The target is glycine cleavage system H protein 3 from Bacillota, possibly a single domain of the full protein. Its binding site is a patch of strands and loops, approached here by a helical minibinder of 65 residues.

Target sequence: MARVMMCEFPDDLWYDVELDVWVKRLEDNTVLLGMTDPAQTRAGKILQIRARVGKVVGAGKSVATVESGKWVGPITSPLQGKVLRLNPAVAEDPNVINRSPYEEGWIVQMEPSSQEWPQGNLLPADQAVPLFEQKLREEGLTCLRCIPSDESNPGAV

Starting binder: GPISEAEFYKLKGAFFQLITNKEITLEKAEKVFDALMEQGKKLDFDDEELDFMAKILRRKMAELQ

No experiment was performed, so all structures and effects on binding are model predictions.

The site combines charged target residues, including Arg50, Arg52, Lys55 and Glu67, with a less polar surface around Thr65, Trp71, Val72, Gly73 and Pro74. The binder meets it with helices 1 and 3 and the loop preceding helix 3. Each candidate carries swaps in the binder and is compared with the reference, the best design so far.

With Glu5→Ile + Phe16→Tyr, predicted affinity decreases sharply. In the starting binder, Glu5 forms a salt bridge with target Arg52 and a hydrogen bond with Ser62, while Phe16 lies against target Lys70, Trp71 and Val72. Isoleucine cannot make those polar bonds, and tyrosine adds a hydroxyl that may be hard to accommodate. The model finds no reliable placement for this candidate, and either swap could be responsible.

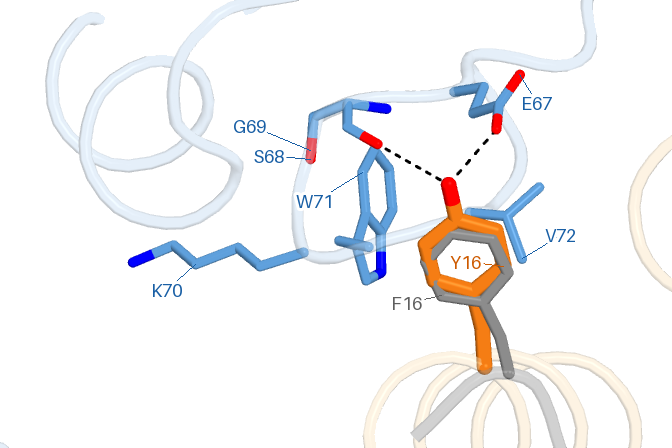
Phe16→Tyr beside target Lys70, Trp71 and Val72, with the old side chain gray, the new one orange and target residues blue. Only one of the repeated predictions is pictured each time, with dashes for its possible hydrogen bonds; a bond that most other predictions lack is treated as absent in the text.

Tyr9→Phe + Glu48→Gly is predicted to improve binding. In helix 1, Phe9 retains contact with target Ser62, Gly73 and Pro74 but gives up the hydrogen bonds to Ser62 and Thr65 and the packing against Thr65. In helix 3, Gly48 loses the salt bridge to target Arg50. Binder Glu5 also gains contact with target Lys61. The lost polar bonds may have barely repaid the cost of shedding water, although neither swap can be credited alone. Both enter the reference.

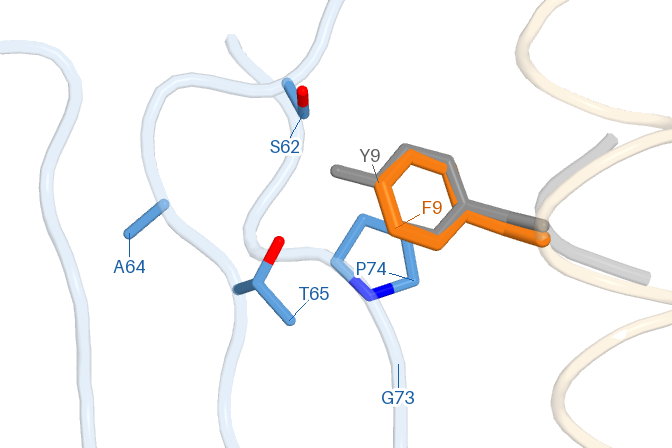
Tyr9→Phe near target Ser62, Thr65, Gly73 and Pro74.

Glu63→Asp ranks about level with the reference and is not kept. Neither acid, near the end of helix 3, holds a lasting contact with the target.

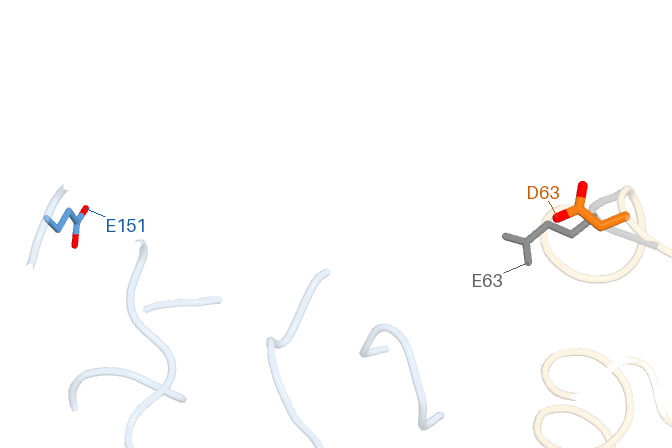
Glu63→Asp with target Glu151.

Asp44→Gly leaves predicted affinity essentially unchanged, so the reference stands. The loop loses its backbone hydrogen bonds to target Arg52 and Lys55, along with the salt bridge from Asp44 to Lys55. Binder Asp46 now pairs with that lysine, which may compensate.

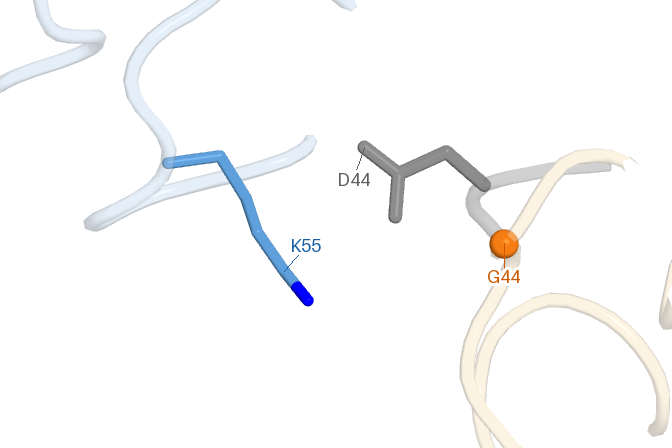
Asp44→Gly beside target Lys55.

With Gly13→Ala, the modelled interaction gets stronger. Glycine only grazes target Val72, while alanine lightly touches Trp71 as well. Binder Phe9 gains contact with target Thr65, and binder Lys60 bonds to the backbone of target Gly69, although binder Gln17 loses its bond to the backbone of target Lys70. Alanine favors helices more than glycine does, so it may steady helix 1 while filling a little space. The swap joins the reference.

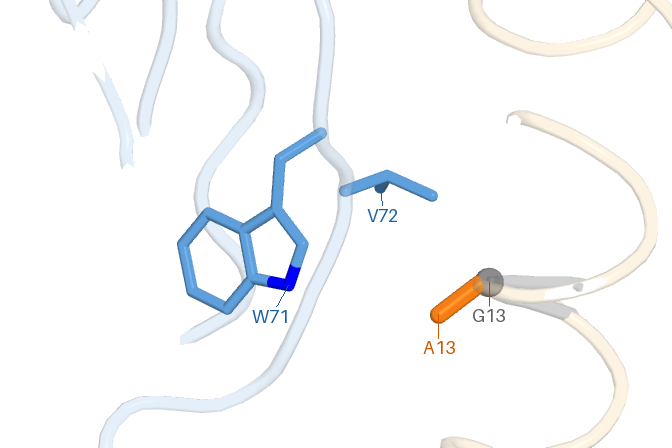
Gly13→Ala facing target Trp71 and Val72.

Ile56→Glu + Arg59→Lys ranks far lower. In helix 3, Ile56 rests against target Glu67 and Val72, and Arg59 forms a salt bridge with Glu67. The new Glu56 puts a negative charge beside that acid and loses Val72, while Lys59 merely brushes target Gln48. Repulsion and the missing bridge probably both contribute.

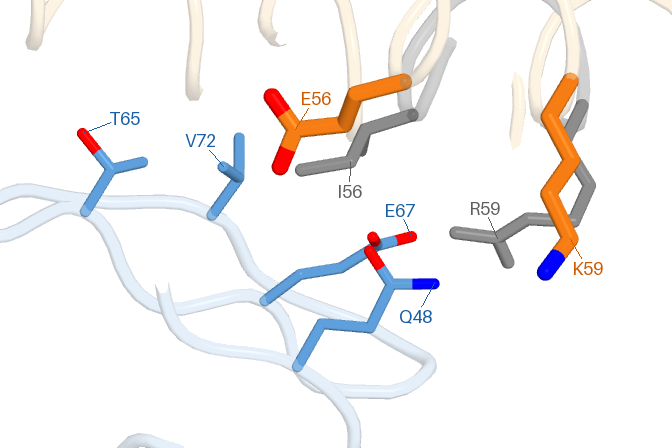
Ile56→Glu + Arg59→Lys near target Gln48, Thr65, Glu67 and Val72.

Asp44→Glu + Arg59→Phe is much less likely to bind, by the model. Glu44 keeps the backbone bond to target Arg52 but releases Lys55, which binder Asp46 and Glu49 take up. Phe59 finds no stable partner, so the bridge to target Glu67 disappears, and binder Phe9 slips off target Thr65. Since position 44 tolerates even glycine, losing Arg59 is the likelier cause, though it is not tested alone.

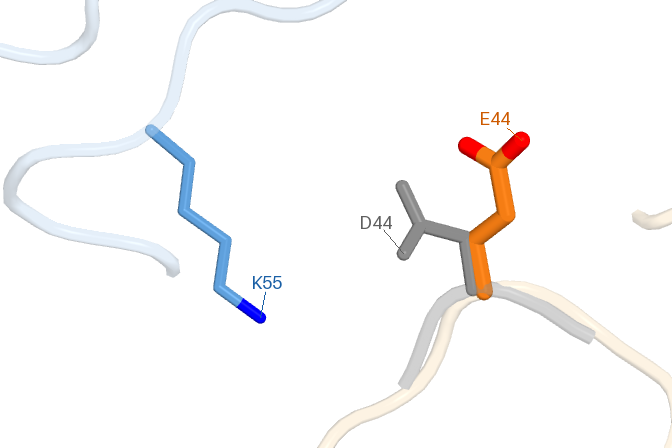
Asp44→Glu beside target Lys55.

Lys12→Leu produces a large increase in predicted affinity. Both side chains lie against target Val72, but leucine offers a branched hydrocarbon with no charge to keep hydrated, which plausibly suits valine better. Elsewhere, binder Asp46 forms a salt bridge with target Arg50, the backbone of binder Gly48 bonds to the same arginine, and binder Met53 meets target Thr65. Binder Lys60 loses its bond to target Gly69. This candidate becomes the reference.

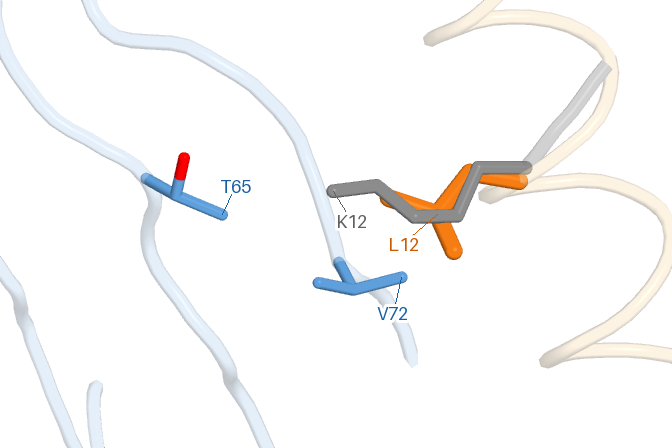
Lys12→Leu near target Thr65 and Val72.

Lys31→Ile + Met53→Ile makes little difference to predicted binding and is set aside. Position 31, in helix 2, has no regular partner on the target, and Ile53 touches target Thr65 more lightly than methionine does.

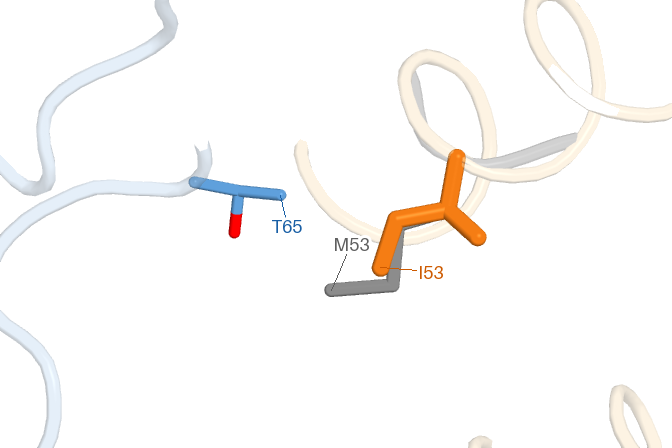
Met53→Ile next to target Thr65.

Glu63→Gly ranks about the same and is not adopted. Position 63 stays clear of the interface with or without a side chain.

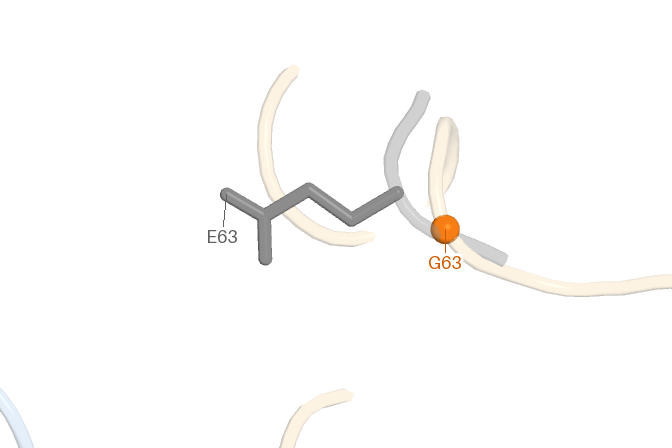
Glu63→Gly, with no target residue near enough to show.

With Met53→Ile alone, the modelled interaction is about as strong as before. Isoleucine here preserves the contact with target Thr65, suggesting that either hydrophobic residue serves. The reference keeps methionine.

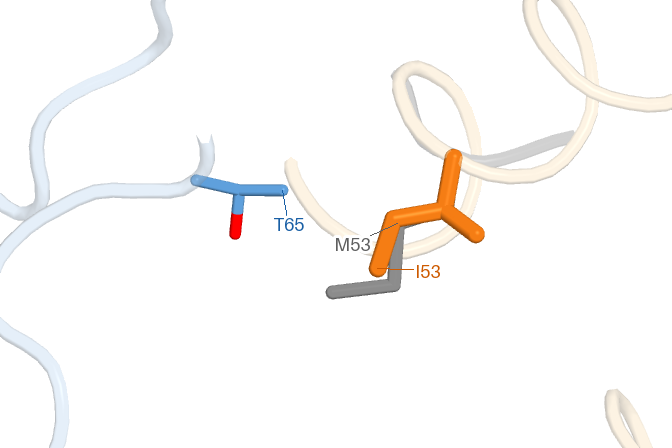
Met53→Ile alongside target Thr65.

Asp44→Glu + Phe52→Glu is predicted to impair binding severely. In the reference, Phe52 of helix 3 spreads across target Gln48, Ile49, Arg50 and Thr65, while Asp44 holds target Arg52 and Lys55. The candidate cannot be placed with confidence, so its contacts are unknown. Trading a broad ring for a charge is the more plausible culprit, but the pair leaves this uncertain.

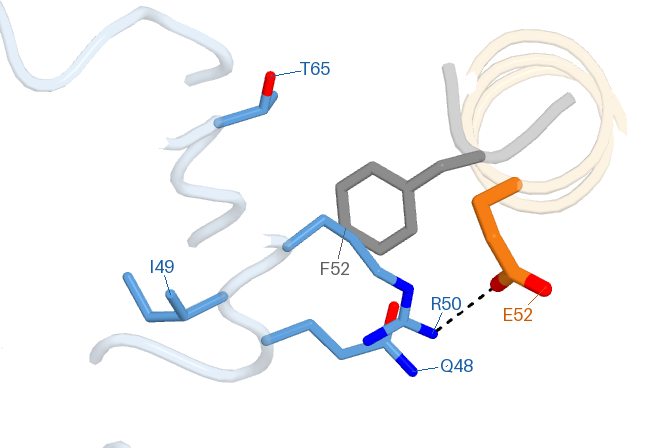
Phe52→Glu near target Gln48, Ile49, Arg50 and Thr65.

Lys10→Arg + Glu63→Gly barely alters predicted affinity and is not carried forward. Neither position engages the target consistently, before or after.

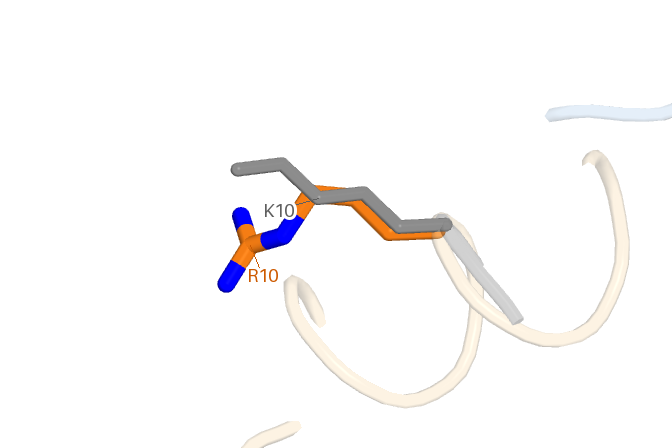
Lys10→Arg, with no target residue in close range.

Phe33→Tyr ranks alongside the reference, which stays. The ring belongs to helix 2, and its new hydroxyl finds no lasting partner on the target.

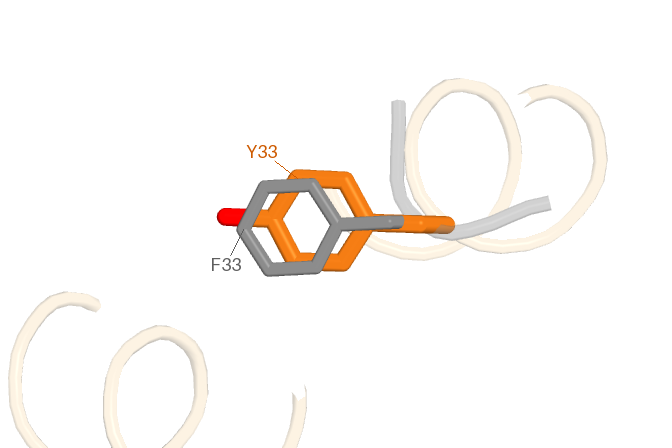
Phe33→Tyr, too far from the target for any of its residues to appear.

With Glu5→Trp + Lys60→Asn, the modelled interaction gets much weaker. Trp5 lies against target Arg52, Lys61 and Ser62, but cannot reproduce glutamate's salt bridge to Arg52 and loses the hydrogen bonds to Ser62. Asn60 just grazes target Glu67, whereas Lys60 has no persistent contact in the reference. Binder Phe9, Asp44 and Phe45 also lose contacts. Both candidates lacking Glu5 fare poorly, which suggests that its polar bonds matter, though each carries a second swap.

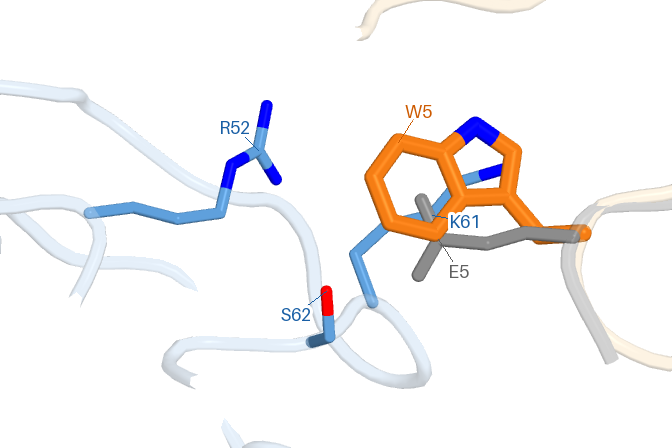
Glu5→Trp against target Arg52, Lys61 and Ser62.

Asn21→Lys + Glu63→Gly is about as likely to bind as the reference, by the model, and is dropped. Both positions lie outside the interface, and the more positive charge brings no evident benefit.

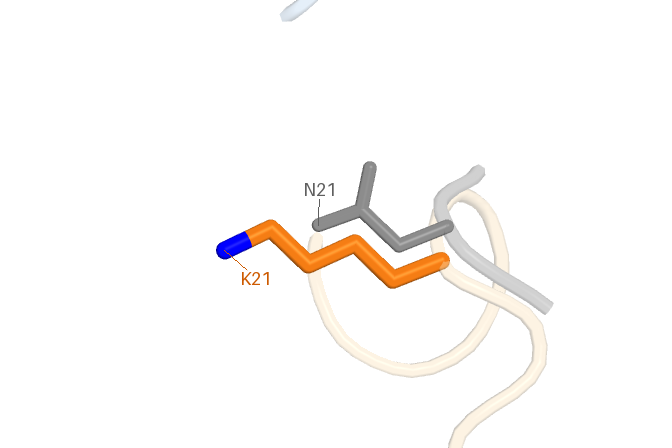
Asn21→Lys, with no target residue nearby to draw.

Gln17→Arg has no clear effect on predicted binding and is not retained. Gln17 no longer has a steady partner on the target, and arginine finds none. Binder Phe16 loses a contact with target Glu67 at no apparent cost.

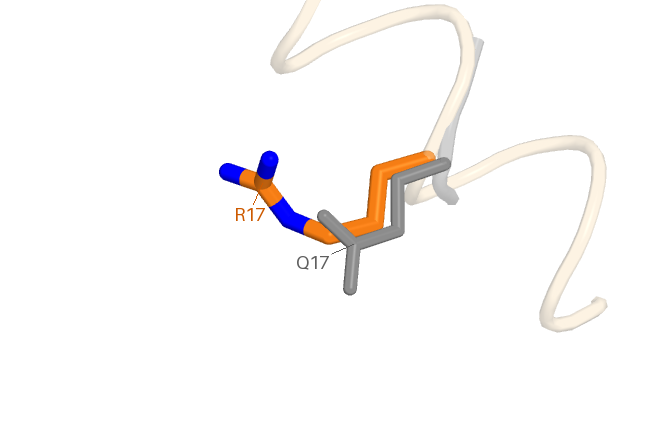
Gln17→Arg, without a target residue close enough to display.

With Phe52→Asn, predicted affinity decreases. Asparagine still reaches target Arg50 but loses Gln48, Ile49 and Thr65. Binder Phe9 and Phe16 also lose contact with target Thr65 and Glu67, respectively. This single swap suggests that the large ring supplies packing that a small polar side chain cannot, and may help seat helix 1 too.

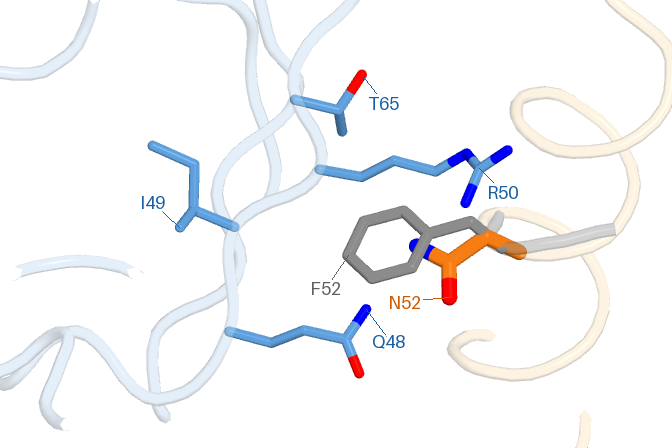
Phe52→Asn facing target Gln48, Ile49, Arg50 and Thr65.

Leu43→Asn leaves the ranking about where it was, and the reference is unchanged. Neither loop residue makes sustained contact with the target. Neighboring Asp44 loses its backbone bond to target Arg52 and its bridge to Lys55, again suggesting that these links are dispensable.

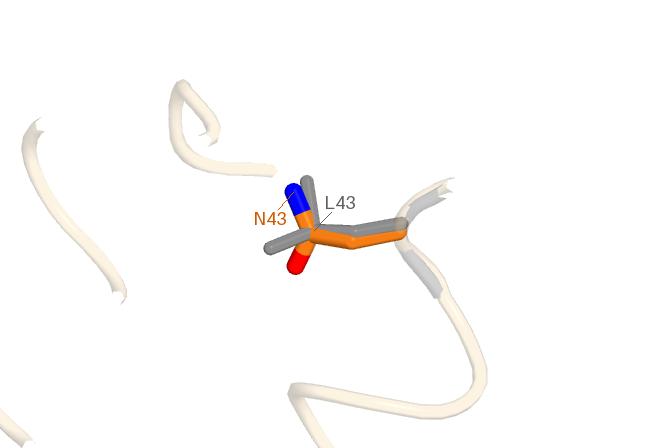
Leu43→Asn, with no target residue close enough to include.

The best design overall carries Tyr9→Phe + Lys12→Leu + Gly13→Ala + Glu48→Gly. It ranks far higher than the starting binder, and its interface is predicted with confidence.

Final binder: GPISEAEFFKLLAAFFQLITNKEITLEKAEKVFDALMEQGKKLDFDDGELDFMAKILRRKMAELQ

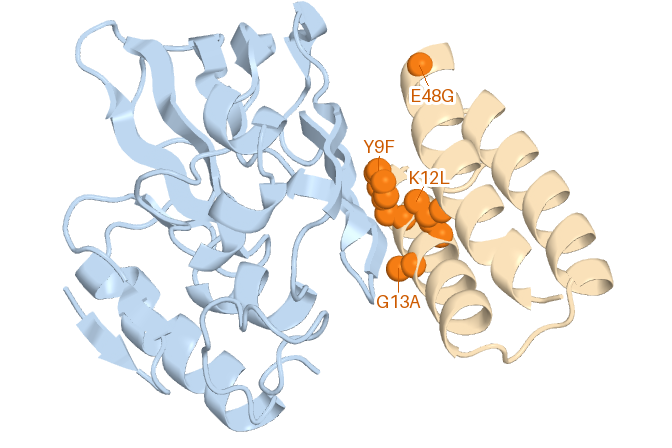
The whole final complex, with the target pale blue, the binder pale orange and side chains that differ from the start as orange spheres.

The predictions favor a nonpolar center flanked by complementary charges. On binder helix 1, this means leucine at 12 against target Val72, alanine at 13, and the rings of Phe9 and Phe16 over target Pro74 and Trp71, respectively. On helix 3, it means a large ring at 52 across target Gln48, Ile49, Arg50 and Thr65, with hydrophobic residues at 53 and 56. Binder Glu5 opposite target Arg52 and binder Arg59 opposite target Glu67 appear worth keeping, although the evidence for them, as for positions 9, 16 and 56, comes from paired swaps.

Binder Asp46, Gly48 and Glu49 engage the target's arginines, while positions 43 and 44 and those away from the interface tolerate the single swaps tried. The predictions argue against a small polar or charged residue at binder position 52, an acid beside target Glu67, and hydrophobic replacements for the charges at binder positions 5 and 59.